# Substitutions in a minibinder against a winged helix regulator

Target, a winged helix family transcriptional regulator from Burkholderiales: MTDGALKVDFENQRVTVDGRPVDLTPLEWRVVERLAHESGRAVARSEIAQLIGGDAGAASDNAVAVHLYNLRRKLGRHAIETIRGRGFRIRL

Starting binder, 92 residues: MKFVKKVLESRGFSVSFEKLSDGTLKVTISGDLSKLSKKEIDKKFAKIEKKFEKKLKKLKGQKRQNLKIIMAAFILHFDENGAGTLEIILPQ

The two are predicted to dock like this:
Amino acid sequence: MTDGALKVDFENQRVTVDGRPVDLTPLEWRVVERLAHESGRAVARSEIAQLIGGDAGAASDNAVAVHLYNLRRKLGRHAIETIRGRGFRIRL
Amino acid sequence: MKFVKKVLESRGFSVSFEKLSDGTLKVTISGDLSKLSKKEIDKKFAKIEKKFEKKLKKLKGQKRQNLKIIMAAFILHFDENGAGTLEIILPQ
């Protein structure tokens, strides 16, 4: 199944799906922003863990899984693709 | 964690729970989706997610967080791999 049109507005720190704004927490925005900057390239799992953990160090595997699940639920099941051996890629 | 076993084992996964010496809980989930098409896998995940989300609405505290972790890790792992074994360590 194809997800709705996902658009990222860096200037206003907003995301829309099929033209409807999606409420992201500040941390969720940081992850989306990083993925969108790479546009079509995979972002390593370790990098996402570091973004989630911030100054506290890399987030646990559990935390990464929960954050990615929450994002996919908000953005669409296929909005964030898993690229085995490389990481995760946003589908714009 | 009868709910997790009921939902996943009825759908072809093997689930076991082991309480570790430090009191944390180890959840082991094994399965093989290699014979299913992508469409069949997406449908199976959607049904599993729906059941987990319904149960999550009835839970709070650590029980809710643990179930969310199990669901998120399960989806991420089997999305990345079509088969194999996932181990999840949950806090008390």

The site is mostly helical, taking in target R45 and the stretch from D61 to R73, with strand residues T82 and F88 and loop residues R77 and R84 alongside. The binder meets it mainly through helix 3, with further contacts from helix 2 and strand 3.

All structures and effects on binding here are computed, not measured. Each mutant is made from and compared with the reference, the best design up to that point.

## 1. M71L

The M71L mutant shows improved predicted binding to the target. Both side chains pack against target Y69 from helix 3, so the contacts alone do not explain the gain. Leucine is less flexible than methionine and may cost less to hold against the ring. M71L is carried forward.

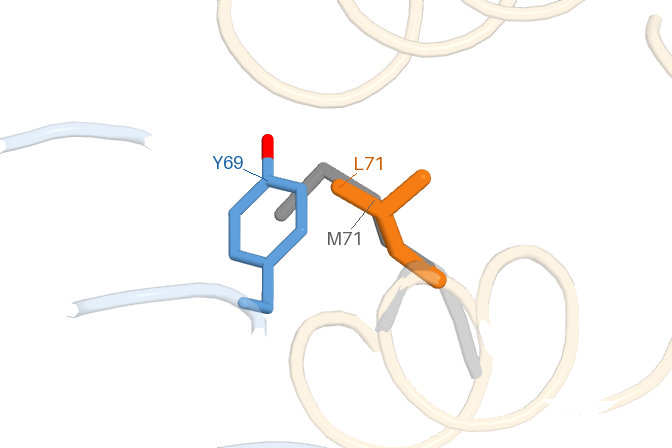
M71L beside target Y69, with the old side chain in gray, the new one in orange and the target in blue. The close-ups each come from a single predicted structure, whose polar contacts are dashed; the description keeps to bonds found in a majority of the models.

## 2. E49F and E80W

For the E49F/E80W mutant, the interface is predicted to bind far worse. On helix 2, F49 still touches target Y69 but gives up the salt bridge to R77. On helix 3, W80 trades a salt bridge with target R45 for packing against R45, G85, G87 and F88. Binder E53 and L76 also lose some packing. The added aromatic surface probably cannot replace two charge pairs, though neither substitution is tested alone.

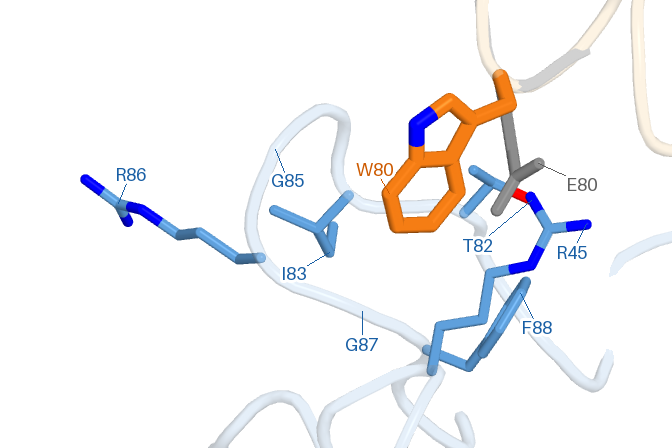
E80W among target R45, T82, I83, G85, R86, G87 and F88.

## 3. K68L

For this binder, K68L is roughly neutral for predicted binding. Binder K68, on helix 3, rests against target Y69 and hydrogen-bonds to N70. Leucine keeps the ring contact, drops the hydrogen bond and reaches target V66, which may be an even trade. The reference keeps lysine.

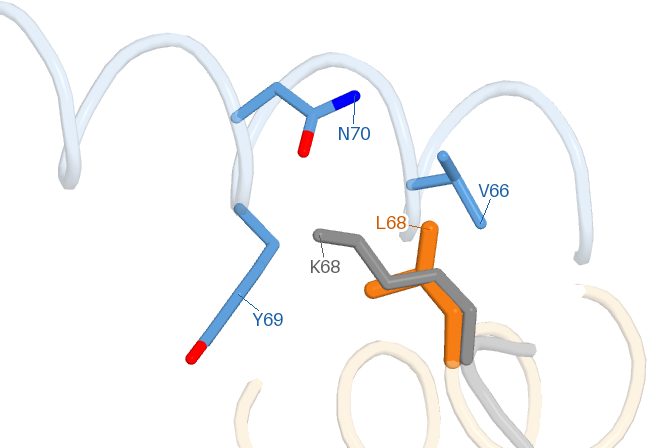
K68L with target V66, Y69 and N70.

## 4. K68T

With K68T, the modelled association with the target seems to hold. Threonine touches only target V66, losing Y69 and N70, and binder E53 loses its packing against target Y69 and R73. Both replacements give up the N70 hydrogen bond at no clear cost, suggesting that it contributes little. The reference is unchanged.

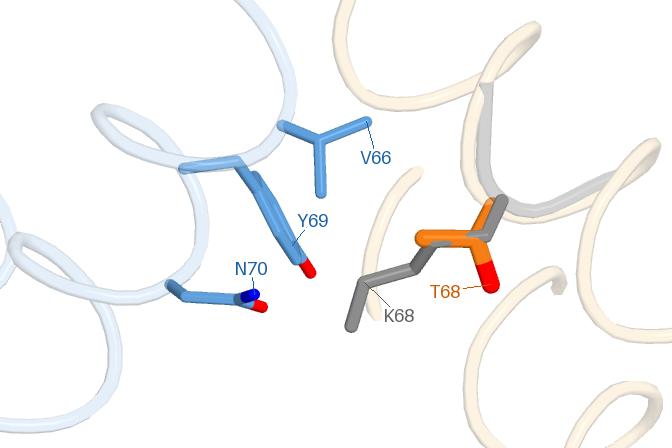
K68T with target V66, Y69 and N70.

## 5. D79G

The D79G mutant's affinity is estimated to be lower than that of the reference. Binder D79, on helix 3, forms a salt bridge with target R72, a hydrogen bond to T82 and a backbone hydrogen bond to R84. Glycine keeps none of these and may also loosen the helix. Binder K68 and E80 gain some packing, while E49 and E53 lose some.

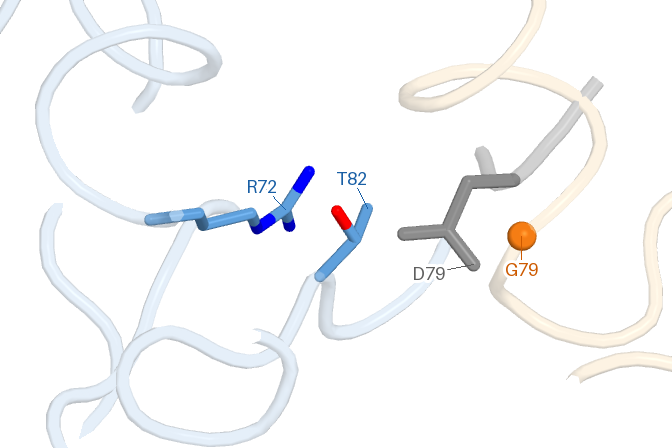
D79G near target R72 and T82.

## 6. E53M and G82W

The result for the E53M/G82W mutant: it is predicted to bind worse. On helix 2, M53 still lies against target Y69 and R73 but lacks glutamate's hydrogen bond to the tyrosine. Binder G82, in a loop, only grazes target R84, and tryptophan finds no lasting partner. Binder D79 also loses its hydrogen bonds to target T82 and R84. The missing polar contacts are a plausible cause, but either substitution could be responsible.

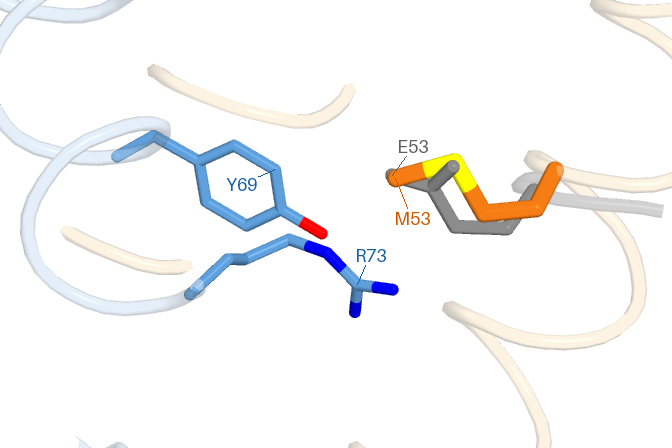
E53M beside target Y69 and R73.

## 7. L76F

The L76F mutant shows greatly reduced predicted binding. Binder L76 extends from helix 3 into a hydrophobic patch formed by target A65, L68 and F88. Phenylalanine keeps all three and adds target Y69 and R72, so lost contacts are not the explanation. The rigid ring may be too bulky for a space that suits leucine.

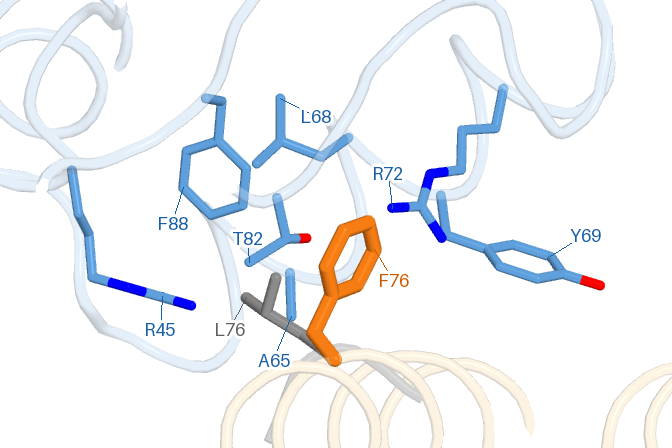
L76F among target R45, A65, L68, Y69, R72, T82 and F88.

## 8. N81H

For the N81H mutant, the interface is predicted to bind about as well as before. Asparagine and histidine both just brush target R84 from helix 3, so the position appears peripheral. The reference keeps N81.

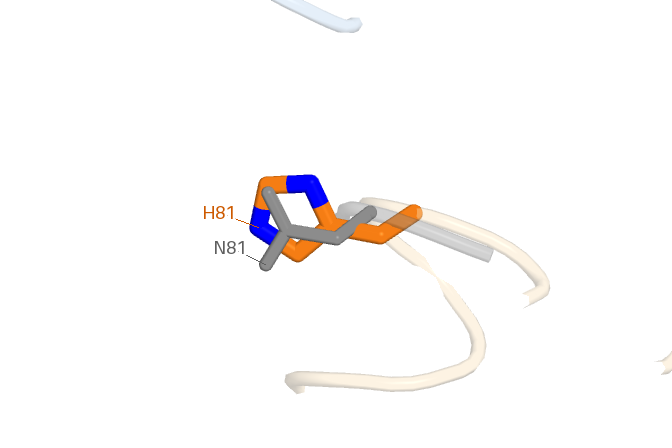
N81H, with no target residue close enough to be drawn.

## 9. E49I and A73R

For this binder, E49I with A73R helps predicted binding. On helix 2, I49 loses glutamate's contact with target Y69 and its salt bridge to R77. On helix 3, A73 hardly reaches target A65, whereas arginine lies along D61, N62 and A65 and hydrogen-bonds to N62.

The new contacts may outweigh the costs, which include a like charge near target R45 and the loss of binder D79's salt bridge to target R72. Neither substitution can be credited alone, and both are carried forward.

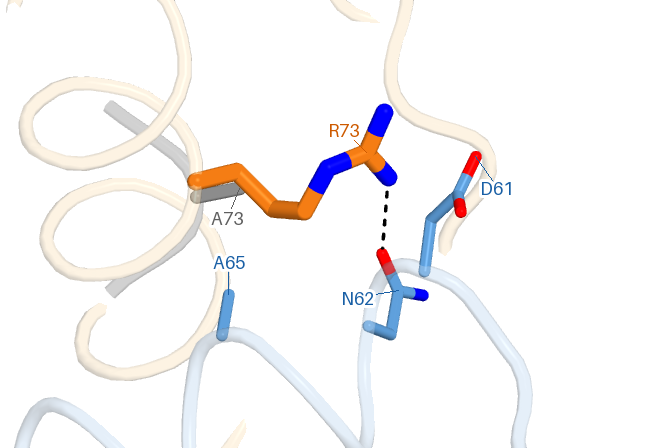
A73R with target D61, N62 and A65.

## 10. E53L and D79T

With E53L and D79T, the modelled association seems to deteriorate sharply. In the reference, binder E53 hydrogen-bonds to target Y69 and pairs with target R73, while binder D79 bonds to target T82 and R84. The mutant cannot be placed reliably, so its contacts are unknown. Removing two carboxylates from beside an arginine-rich surface is a likely cause.

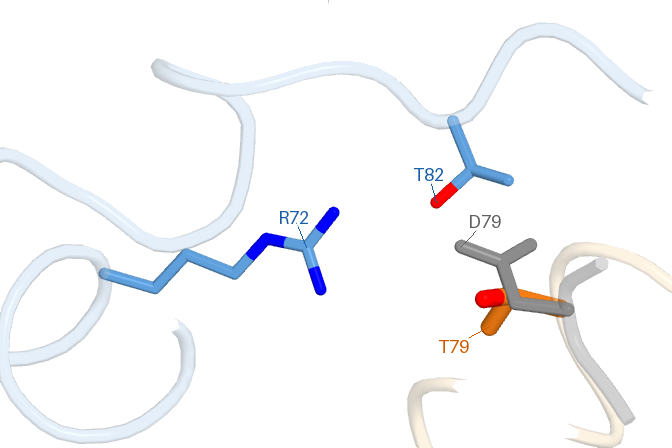
D79T near target R72 and T82, with the mutant laid onto the earlier design's pose.

## 11. E53D

The E53D mutant's affinity is estimated to be far lower than that of the reference. No dependable bound arrangement emerges. Aspartate keeps the charge but is one methylene shorter, which suggests that this position needs glutamate's reach to engage target Y69 and R73.

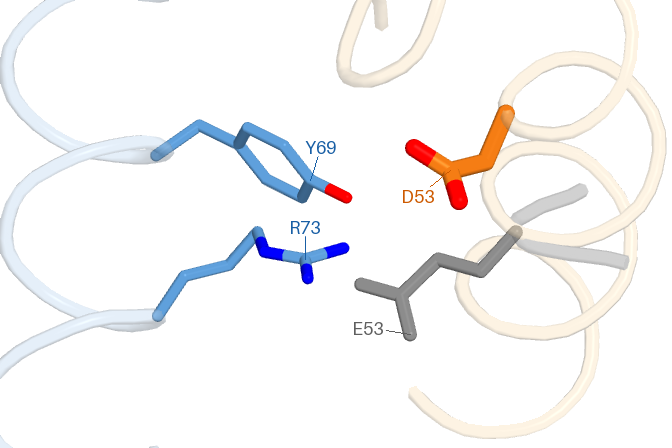
E53D near target Y69 and R73, superimposed on the earlier design's pose.

## 12. L76Y

The L76Y mutant comes out with weaker predicted binding. Tyrosine retains leucine's contacts with target R45, A65, L68 and F88 and adds a hydrogen bond to R45. However, binder R73 stops packing against target N62, and binder D79 lets go of target T82. As with phenylalanine, the ring may be too large, here unsettling its neighbours.

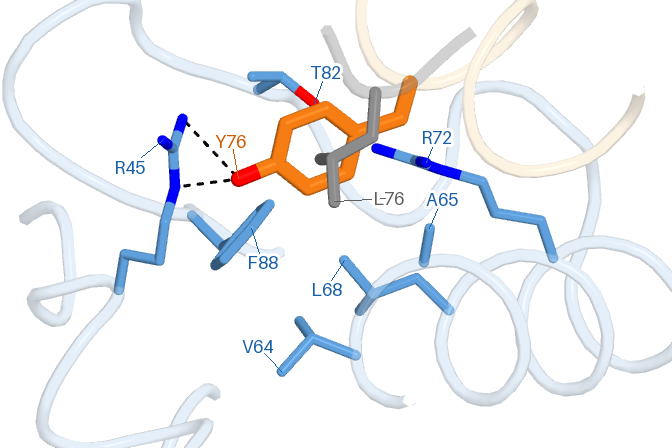
L76Y among target R45, V64, A65, L68, R72, T82 and F88.

## 13. R73D

The R73D mutant shows much reduced predicted binding. Aspartate still touches target N62 but loses arginine's hydrogen bond to it, along with the contacts to D61 and A65. The backbone hydrogen bond from binder I89, on strand 3, to target N62 also disappears. Like alanine, aspartate is probably too short to cover this patch, and target D61 may repel it.

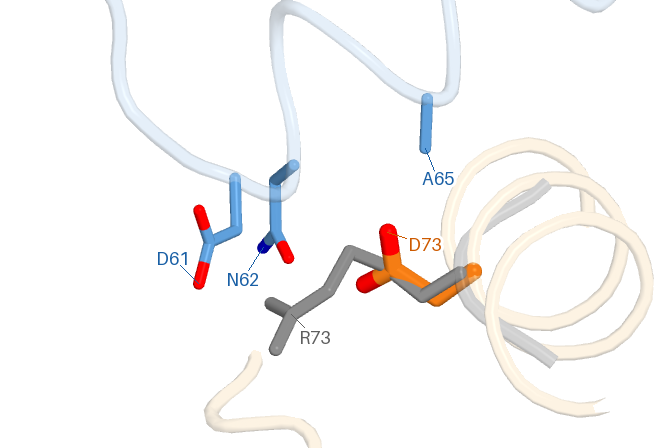
Binder R73D with target D61, N62 and A65.

## 14. I75V

For the I75V mutant, the interface is predicted to bind far worse. Binder I75, on helix 3, only skims target Y69 and R72, yet removing one carbon leaves the complex without a well-defined arrangement. The contacts do not explain this. Isoleucine may support the binder's own packing.

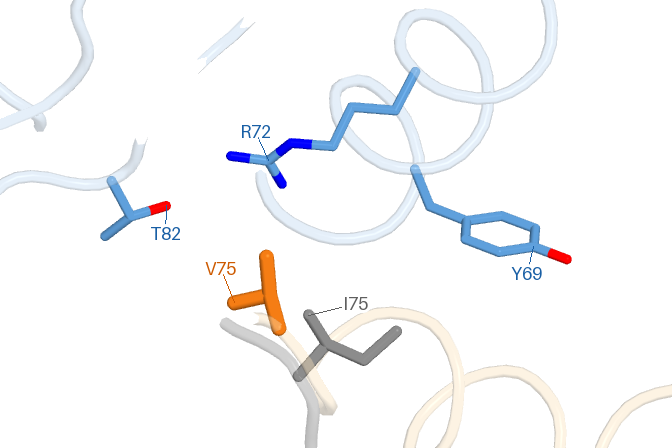
I75V with target Y69, R72 and T82.

## 15. L71F and D79H

For this binder, L71F with D79H severely hinders predicted binding. In the reference, binder L71 sits against target Y69, and binder D79 bonds to target T82 and R84. The mutant's placement is too uncertain to give new contacts. Phenylalanine could crowd the tyrosine, and histidine removes a negative charge near target R72, but their effects cannot be separated.

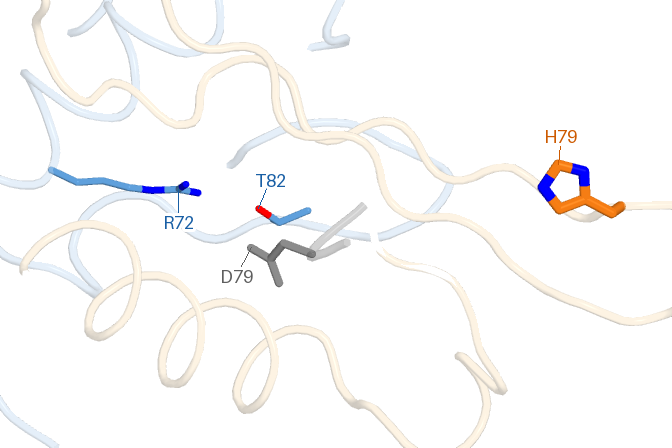
D79H near target R72 and T82, overlaid on the earlier design's pose.

## 16. I69H

With I69H, the modelled association seems to weaken greatly. Binder I69 leans on target N62 from helix 3, and the mutant has no trustworthy docked position. A flat, polar ring may be a poor substitute for branched hydrophobic packing, even beside a polar target residue.

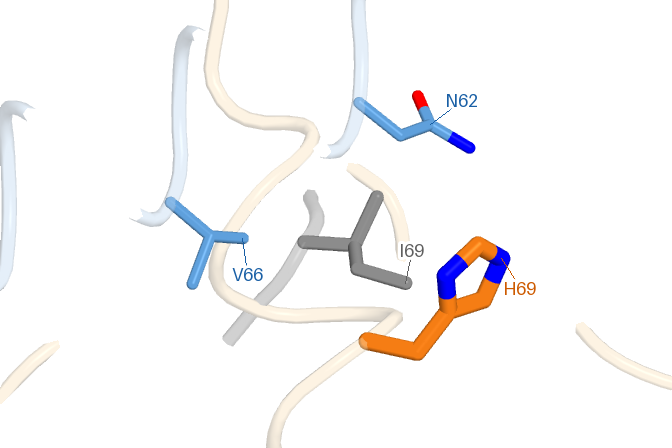
I69H near target N62 and V66, laid onto the earlier design's pose.

## 17. D79E

The D79E mutant's affinity is estimated to be higher than that of the reference. Glutamate preserves the contacts with target T82 and R84 and restores the salt bridge to target R72 that was lost with E49I/A73R. The extra methylene plausibly lets it reach all these partners at once. D79E is carried forward.

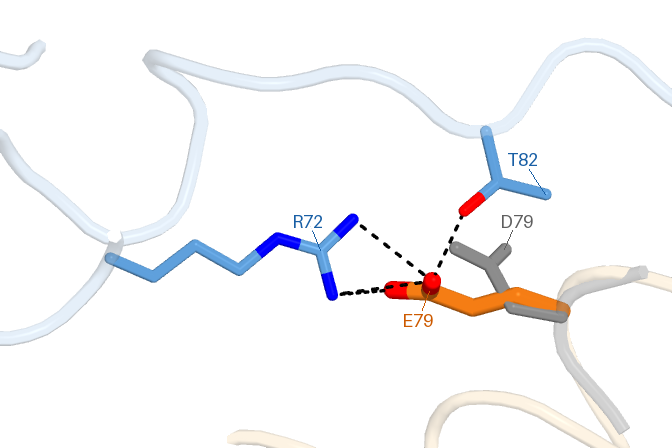
D79E with target R72 and T82.

## 18. E79K

The result for the E79K mutant: it is predicted to bind far worse. Lysine loses the salt bridge to target R72 and the hydrogen bonds to T82 and R84, leaving only glancing contact with R77 and T82. Binder I49 also loses a contact it now makes with target R77, while binder I75 gains one with target Y69. Repulsion from the target's arginines is a likely factor. The reference keeps E79.

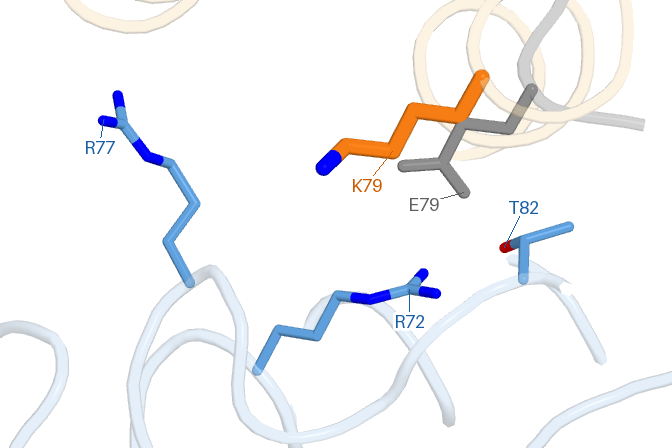
E79K with target R72, R77 and T82.

## The final design

The best design is mutant 17, which carries E49I, M71L, A73R and D79E. It is predicted to bind far better than the start, and its interface is modelled with confidence.

Final sequence: MKFVKKVLESRGFSVSFEKLSDGTLKVTISGDLSKLSKKEIDKKFAKIIKKFEKKLKKLKGQKRQNLKIILARFILHFEENGAGTLEIILPQ

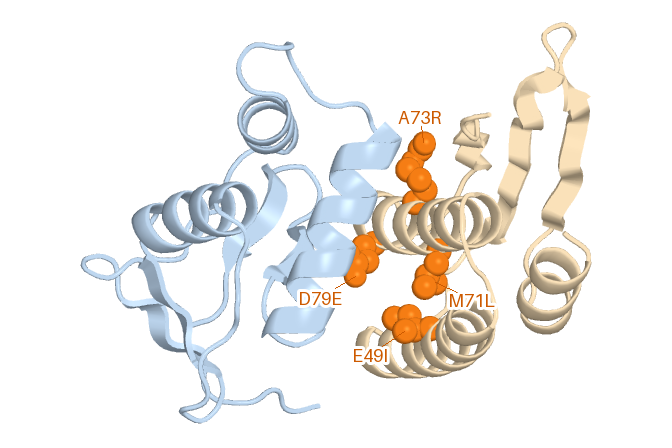
The final complex, with the target in pale blue, the binder in pale orange and the side chains that differ from the start as orange spheres.

## What this target wants from a binder

The predictions favor an aliphatic centre on binder helix 3: I69 against target N62, L71 against target Y69, and L76 in the patch of target A65, L68 and F88. Binder I75 matters despite its slight contact, and A72 sits among these residues but is untested.

Around that centre, they favor long charged side chains. Binder E53 engages target Y69 and R73, binder E79 engages target R72 and T82, and binder R73 covers target D61, N62 and A65. Binder E80 pairs with target R45, though its contribution is not isolated. Binder positions 68 and 81 tolerate the replacements tried.

The changes to avoid on the binder are aromatic rings at 76, histidine at 69, shortening at 53 or 75, charge reversal at 73 or 79, and glycine at 79. The fit of length, shape and charge appears to matter more than added contacts.